The target is nicotinamide N-methyltransferase from Hyloidea, represented by this sequence: MDSCLKLHYPSHEINTRMLLQDYFSQHVPYSIFKESTINMMRCCYKVFSSGLVTGDTLIDISLGPIIVHLLSVGEFFKEISILKFNDAPIKELELWKNKDPEAFDWTHTLKLFMELKGISRDGWQDAEEMLRGKVKHIVKCDFSKTNPTQPFALPRADCVTCMWGLEMISRDHEEFRATLRKISNLIRLGGHLLIYADINATYFKVGEDKYHLLNLDDDFLRKTLIDAGFAIVQYENLEREACTDRLDHEQKAFVVARKVMET

The starting binder is a nanobody: EVQLVESGGGVVQPGGSLRLSCAASGSIEGLDLMAWYRQAPGKQRELVALINIFGDTRSADSVKGRFTISRVNAKDTVYLQMNSLRPEDTALYYCYMRNLEGFDQTKYWGQGTLVTVSS

Predicted complex (target, then binder):
Amino acid sequence: MDSCLKLHYPSHEINTRMLLQDYFSQHVPYSIFKESTINMMRCCYKVFSSGLVTGDTLIDISLGPIIVHLLSVGEFFKEISILKFNDAPIKELELWKNKDPEAFDWTHTLKLFMELKGISRDGWQDAEEMLRGKVKHIVKCDFSKTNPTQPFALPRADCVTCMWGLEMISRDHEEFRATLRKISNLIRLGGHLLIYADINATYFKVGEDKYHLLNLDDDFLRKTLIDAGFAIVQYENLEREACTDRLDHEQKAFVVARKVMET
Amino acid sequence: EVQLVESGGGVVQPGGSLRLSCAASGSIEGLDLMAWYRQAPGKQRELVALINIFGDTRSADSVKGRFTISRVNAKDTVYLQMNSLRPEDTALYYCYMRNLEGFDQTKYWGQGTLVTVSS
């Protein structure tokens, strides 16, 4: 039943509203929200605010229509291009960018971000508008193609973020390796790759639907990054706090890698 | 200077029970997580169980169903009830507490309390 019934993203689309409701809404249990939102915001903000990673341009290659990590990016980068594997998350992000009343309401997350920065929650609208102004492109991405964003050509970026993208779209470890090499080509020499990924996981659920995750361990992730021309600057293991049957990860990893070699 | 003070360790026979407790010497602003870790001789420190400020818990597979973590809401105090103890549970048990203030966090560790399970 379980292994035969796993869906494979992006071949089977994810219900984007249900993904947001299950993992990112204000009604989600804290133990899930801690990992989906708070940890990701903290990891990203500390990297950018400390000056460890700097630049003008960023390409985001993350699961779903999430903006939680981009709140930090918008403060420190000038241009953001968002790449998605399917049309549904693009549509949701366009609703958000255009201030459509049907868009998902990020107010709770924005207020929390301001609070975590030690600033009054009153500035959250300005933070959201700043981020909207920084998002220059929202485009479909297909890593089976030589140019993943064809016919659109993206210049190499100073930074790429991959928050739960790769383990979801990769059917096996060889496909993961191939995709990572293509992501490396989106980054300038000396630029950075940030990854937030599930470790030793096999699935995640959205509503009643169970999706495949490629099983990654720390050793595989480290070796694959090195083989793709990266030096690991920071590798942080995050203990699983999530109390739910929706997920089976043992830990999460947040990784900062610098591109030191063309491959 | 907040310190974590553990108690309740000792020697017990297989199948026995122990209750570990840990209290902070002072108030920890922004306390968000409390946990127990353990380290057996020659092994790395590993998570045993954690509890957040809302009472959500998670335990390592090796102790699931046997160990229960709990907390006292009005105090920075955490407990570990250890039942059906096995020789492989022999380790130095560390109390852990973490605050979260903005994007910063501070981790507090106890000195450890020894649990020995021997026949």

The site has two parts. Helices of the target supply Tyr30, Lys34 and a patch of hydrophobic and basic side chains that includes Met41, Arg42, Tyr45, Phe113, Leu116 and Lys117. A stretch running from strand into loop supplies the charged trio Glu239, Arg240 and Glu241. Residues are numbered sequentially along each chain, without an antibody numbering scheme. Nothing here is measured in the laboratory: every structure and every effect on binding comes from computation. Each variant is built on, and compared with, the best design so far, called the incumbent.

The first variant is p.Leu33Ile/p.Gly102Tyr. Leu33 of CDR1 grazes the target's Glu241, and Gly102 of CDR3 grazes its Leu116. With these edits in place, predicted binding falls steeply. No reliable pose emerges. A tyrosine may crowd a loop that depends on glycine's flexibility, although the branching of isoleucine could also be responsible.

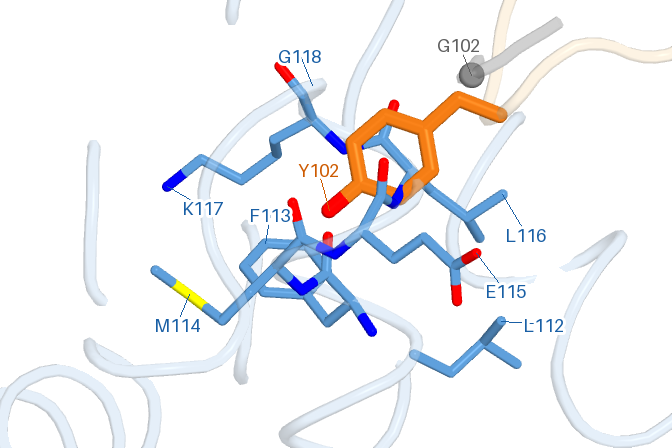
The p.Gly102Tyr edit is laid onto the earlier pose near target Leu116 and Lys117, with the old residue gray, the new one orange and the target's residues blue. Here and below, any dashes link polar atoms that lie close in one sampled model; some don't hold up in repeat predictions, and the text doesn't count them.

In p.Asp32Asn/p.Gly102Asn, the same glycine changes along with Asp32 of CDR1, which lies near the like charge of target Glu241. What the pair does to modelled binding is weaken it greatly. The binder cannot be placed with confidence, so any relief of repulsion is apparently outweighed by losing the glycine, the aspartate or both.

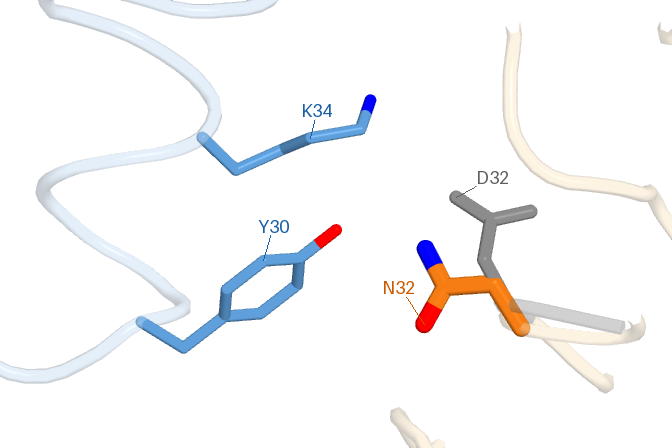
The p.Asp32Asn edit is overlaid on the earlier pose beside target Tyr30 and Lys34.

The variant p.Arg98Tyr/p.Phe103Leu alters two CDR3 residues. Arg98 forms a salt bridge with target Glu241, near the like-charged Lys34. Phe103 packs against the target's Met41, Arg42, Tyr45, Phe113, Leu116 and Lys117, and shares a backbone hydrogen bond with Leu116. Predicted binding, given these edits, drops sharply. The pose becomes uncertain, plausibly because a charge pair and a broad aromatic contact are removed together.

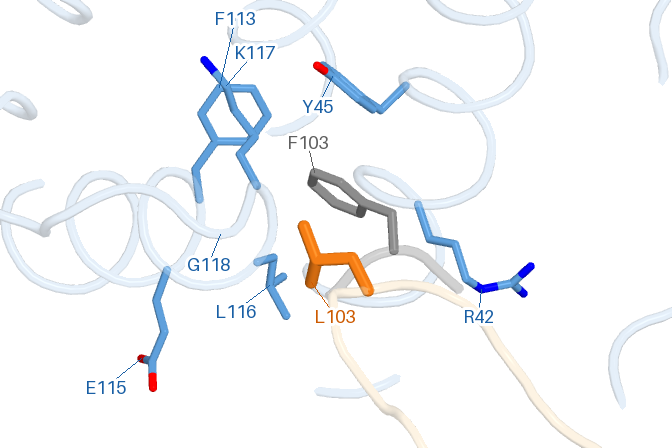
The p.Phe103Leu edit is overlaid on the earlier pose among target Arg42, Tyr45, Phe113 and Leu116.

Next comes p.Asn52Ser/p.Gly102Val. Asn52 of CDR2 brushes the target's Tyr30 and Ser31, while Gly102 lies at the edge of its Leu116. With both substitutions, computed binding falls a long way, and no dependable complex is obtained. Valine restricts the backbone far more than glycine does and may distort CDR3, though the shorter residue at 52 cannot be excluded.

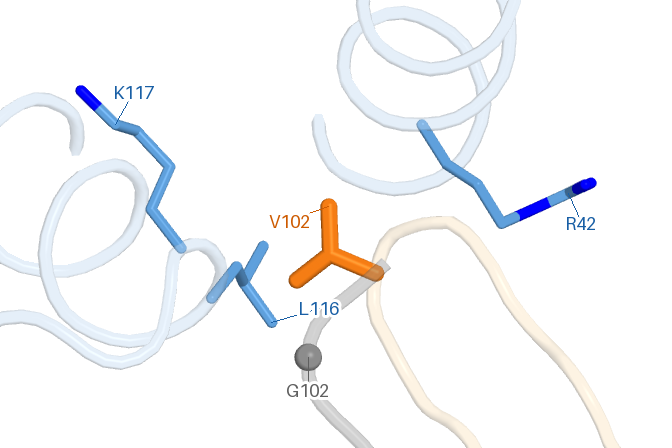
The p.Gly102Val edit is overlaid on the earlier pose near target Arg42, Leu116 and Lys117.

In p.Asp56Ser/p.Gly102Trp, the glycine is replaced together with Asp56 of CDR2, which has only marginal contact with target Ser31 and Cys243. The predicted effect is to weaken binding severely. Again the pose is unresolved. Four different side chains at 102 have now fared alike, which points to the glycine, although each came with another edit.

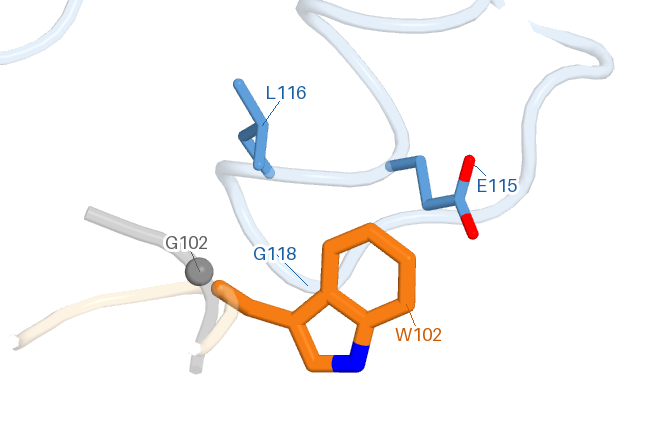
The p.Gly102Trp edit is overlaid on the earlier pose by target Glu115, Leu116 and Gly118.

The variant p.Ile53Ser/p.Leu100Gln changes Ile53 of CDR2, which has no stable target contact, and Leu100 of CDR3, which skims the target's Lys34, Ile38 and Arg42. Binding of this variant is predicted to rise, and it becomes the incumbent. Ser53 makes no lasting contact, and Gln100 only grazes Lys34 and Arg42. Elsewhere, binder Asp32 gains a salt bridge to target Lys34, and framework Tyr37 a hydrogen bond to target Glu239. Polar glutamine may suit its basic neighbours better than leucine, but the credit belongs to the pair.

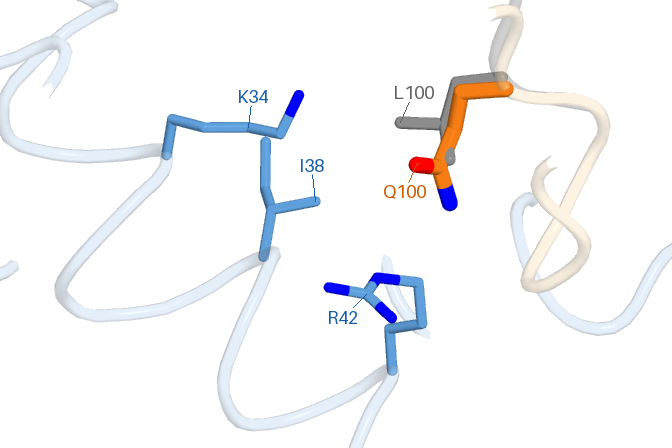
The p.Leu100Gln edit is shown with target Lys34, Ile38 and Arg42.

In p.Leu33Arg/p.Phe103Arg, arginines replace Leu33, now packed against target Glu241, and Phe103, seated in the helical patch. With these in place, predicted binding falls drastically. No credible pose remains. Although an arginine at 33 could in principle pair with the glutamate, one at 103 would bring positive charge toward the target's Arg42 and Lys117.

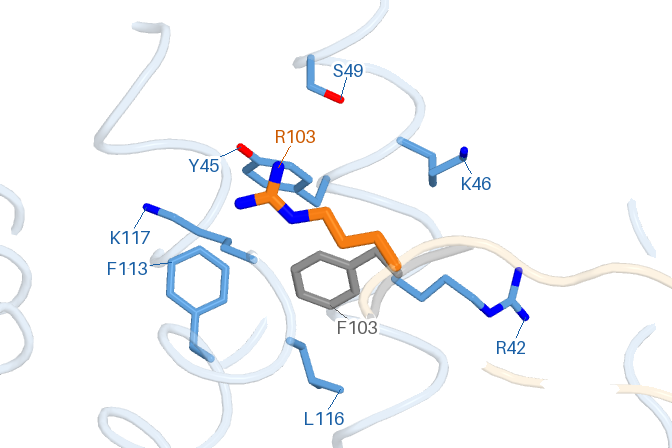
The p.Phe103Arg edit is overlaid on the earlier pose among target Arg42, Tyr45, Lys46 and Lys117.

The variant p.Ile28Leu/p.Phe54Glu involves Ile28 of CDR1, without persistent target contact, and Phe54 of CDR2, which rests on target Tyr30. What these edits do to computed binding is strengthen it, and both are carried forward. Leu28 remains off the interface, while Glu54 still packs on Tyr30. That contact evidently does not require a ring, but the contacts do not explain the gain.

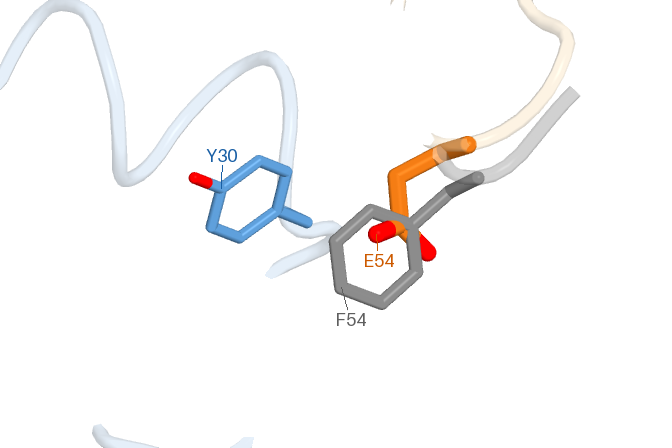
The p.Phe54Glu edit is shown against target Tyr30.

In p.Arg98Tyr/p.Gln105Glu, Arg98 starts out bridged to target Glu241, and Gln105 of CDR3 packs against and hydrogen-bonds to target Arg42. Modelled binding, given this pair, drops heavily. Tyr98 merely brushes the target's Lys34, Arg42 and Glu241. Glu105 forms a salt bridge with Arg42 but approaches the like-charged target Glu236. Binder Gln100 gains packing on Arg42, while framework Leu47 loses its packing on target Glu239. The new charge pair seems a poor exchange for the old one.

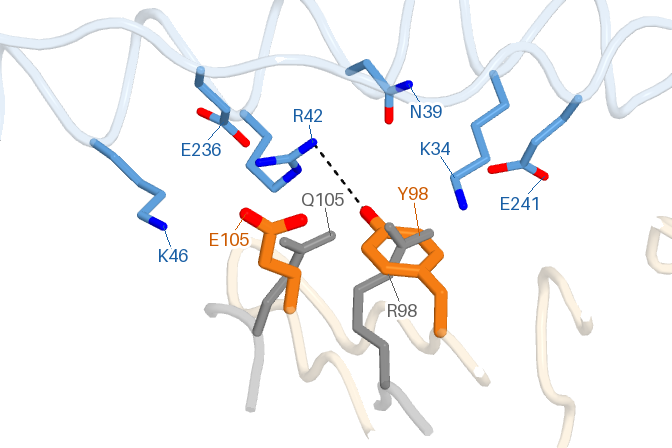
The p.Arg98Tyr/p.Gln105Glu edits are shown with target Lys34, Arg42, Glu236 and Glu241.

The variant p.Leu50Met/p.Glu54Leu edits CDR2, where Leu50 lies against target Glu239 and Glu54 against target Tyr30. With the two changes, expected binding falls markedly. Leu54 keeps the tyrosine contact, but Met50 packs on target Glu241 instead, the pose shifts, and framework Tyr37 and Leu47 both lose Glu239. The longer methionine may unseat the framework, or position 54 may prefer an acid to either hydrophobic residue tried there.

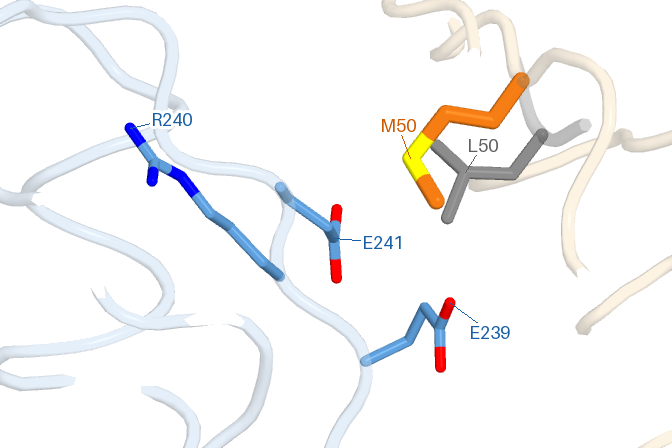
The p.Leu50Met edit is shown beside target Glu239, Arg240 and Glu241.

In p.Asp32Trp/p.Ser53Met, the residues replaced are Asp32, bridged to target Lys34, and Ser53, which now just reaches target Tyr30. Their replacement is predicted to weaken binding greatly. The complex has no trustworthy pose. Tryptophan cannot supply the salt bridge, and two larger side chains may also crowd this edge of the site.

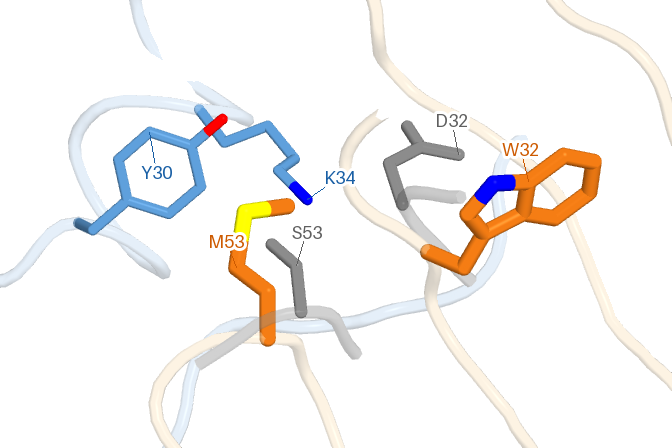
The p.Asp32Trp/p.Ser53Met edits are shown with target Tyr30 and Lys34.

The variant p.Gly30Asn/p.Asn99Thr changes the binder's Gly30 in CDR1 and Asn99 in CDR3, neither in steady contact with the target. Predicted binding, given these edits, rises, making this the incumbent. Neither new residue engages the target, though binder Leu50 gains packing on target Glu241. Any benefit is presumably indirect, perhaps through loop shape, and cannot be assigned to one edit.

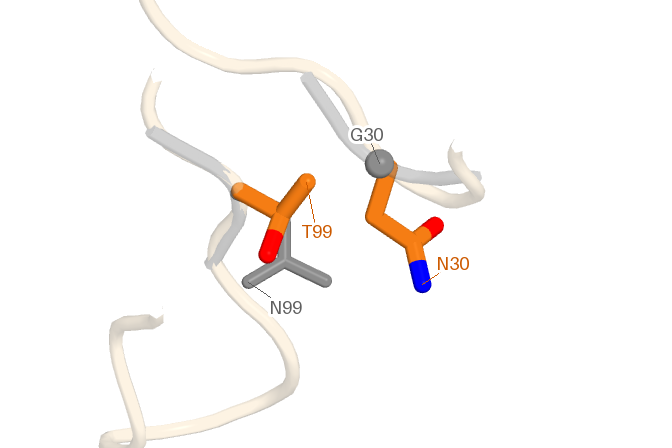
The p.Gly30Asn/p.Asn99Thr edits are shown, with no target residue near enough to be drawn.

In p.Gln100Glu/p.Gly102Met, Gln100 initially grazes target Ile38 and Arg42, and Gly102 grazes target Leu116. With both in place, computed binding falls steeply. Glu100 forms salt bridges with the target's Lys34 and Arg42, and Met102 packs on its Leu116 and Gly118. However, binder Phe103 loses its backbone hydrogen bond, and target Glu239 exchanges the binder's Tyr37 and Leu47 for Leu33, Tyr96 and Arg98. Attractive local contacts appear to come at the expense of the overall fit.

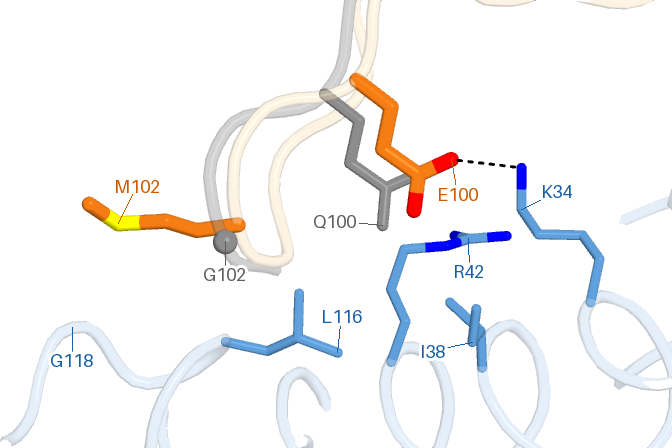
The p.Gln100Glu/p.Gly102Met edits are shown with target Lys34, Arg42, Leu116 and Gly118.

The variant p.Asp32Gln/p.Phe103Ile replaces the partner of target Lys34 and the ring in the helical patch. What this does to predicted binding is weaken it substantially. Gln32 only brushes Lys34. Ile103 packs on the target's Arg42, Tyr45, Lys46 and Leu116, but loses Met41, Phe113, Lys117 and the backbone hydrogen bond. Target Glu239 changes partners as in the preceding variant. Isoleucine probably covers too little of the patch, and neutral glutamine offers the lysine no countercharge.

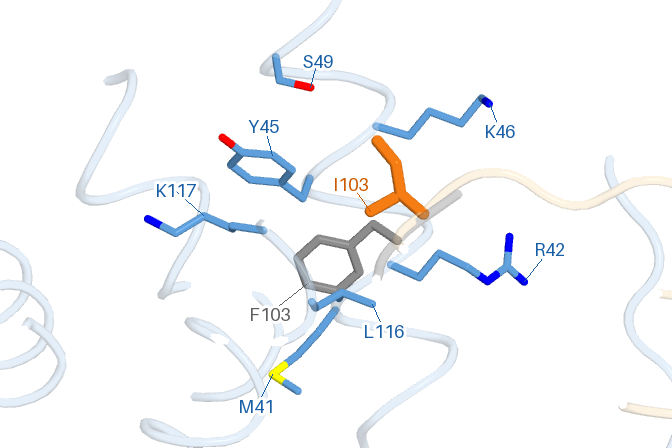
The p.Phe103Ile edit is shown among target Met41, Arg42, Tyr45, Lys46 and Leu116.

In p.Phe103Asp/p.Gln105Asn, both original residues pack on target Arg42, with Phe103 also spanning the surrounding patch. Modelled binding, given the pair, drops sharply, and no pose is convincing. Despite the nearby basic residues, a small acid is unlikely to replace a ring against hydrophobic side chains, and asparagine has less reach than glutamine.

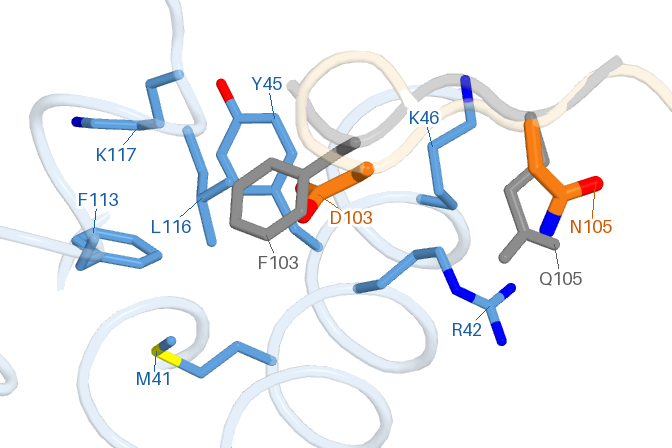
The p.Phe103Asp/p.Gln105Asn edits are overlaid on the earlier pose near target Arg42, Tyr45 and Phe113.

The variant p.Asp32Phe/p.Arg58Gln replaces Asp32, paired with target Lys34, and Arg58 of CDR2. The latter forms a salt bridge with target Glu239 and, despite their like charges, packs on target Arg240 and hydrogen-bonds to its backbone. With these edits, predicted binding falls far. The binder's position is left undetermined, probably because salt bridges to both parts of the site disappear at once.

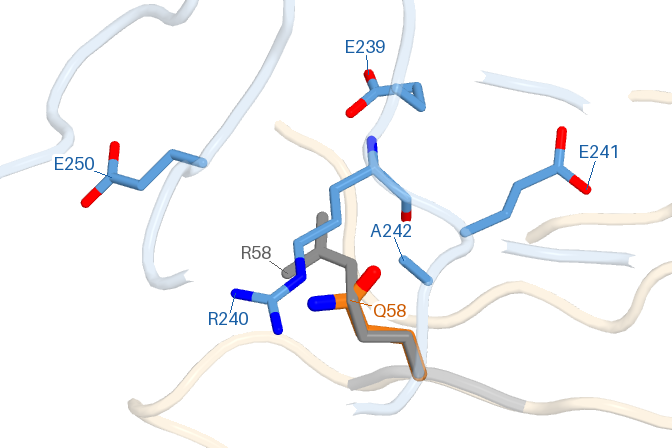
The p.Arg58Gln edit is overlaid on the earlier pose beside target Glu239, Arg240 and Glu241.

In p.Leu33His/p.Phe103Val, Leu33 begins against target Glu241 and Phe103 in the helical patch. The computed effect is to weaken binding severely, with no reliable pose. Valine is presumably too small for the patch, though histidine at 33 may contribute.

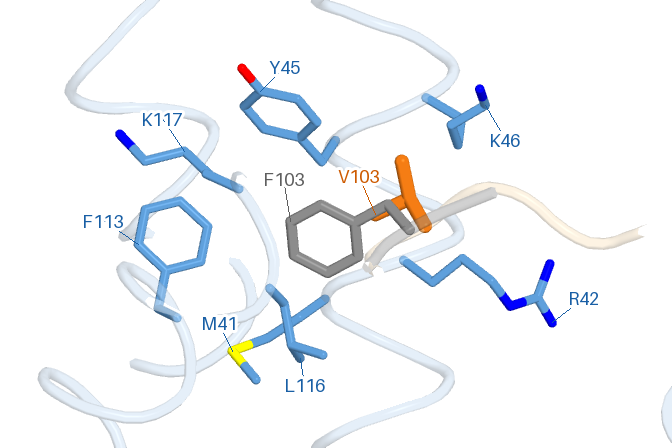
The p.Phe103Val edit is overlaid on the earlier pose among target Met41, Tyr45, Phe113 and Leu116.

The best design overall carries p.Ile28Leu/p.Gly30Asn/p.Ile53Ser/p.Phe54Glu/p.Asn99Thr/p.Leu100Gln. It has a confidently modelled interface and is predicted to bind far better than the starting nanobody. Its sequence is: EVQLVESGGGVVQPGGSLRLSCAASGSLENLDLMAWYRQAPGKQRELVALINSEGDTRSADSVKGRFTISRVNAKDTVYLQMNSLRPEDTALYYCYMRTQEGFDQTKYWGQGTLVTVSS

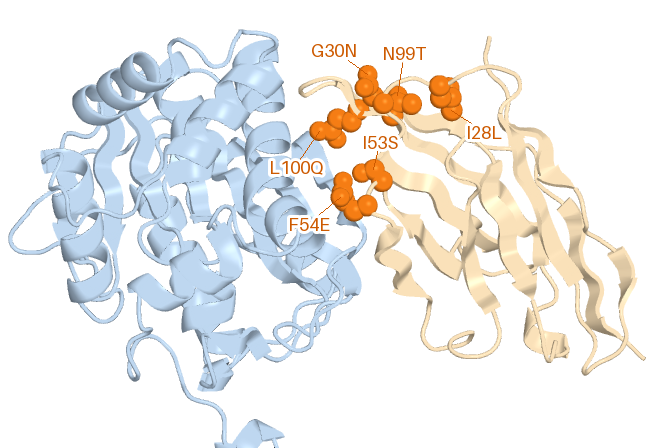
The whole final complex is shown with the target pale blue, the binder pale orange and the side chains that differ from the start as orange spheres.

Against this target, the predictions favor an aromatic ring at binder position 103, covering the helical patch and hydrogen-bonding through its backbone to target Leu116, with glycine beside it at 102. They favor complementary charges around that anchor: the binder's Asp32 for target Lys34, Asp104 for Lys46, Arg58 for Glu239 and Arg98 for Glu241. The target's two glutamates also take hydrogen bonds and packing, Glu239 from binder Tyr37 and Leu47, and Glu241 from binder Asn52, Leu33 and Leu50. The binder's Gln105 against target Arg42 and Glu54 against target Tyr30 complete the interface.

The predicted gains come from the margins, mostly through polar replacements at positions with little direct contact. The changes to avoid are a side chain at 102, an aliphatic or charged residue at 103, replacement of Leu33, loss of charge at 32, 58 or 98, and new contacts that draw the framework away from target Glu239. Because every variant carries two edits, these preferences are inferences, firmest where different substitutions at one position agree.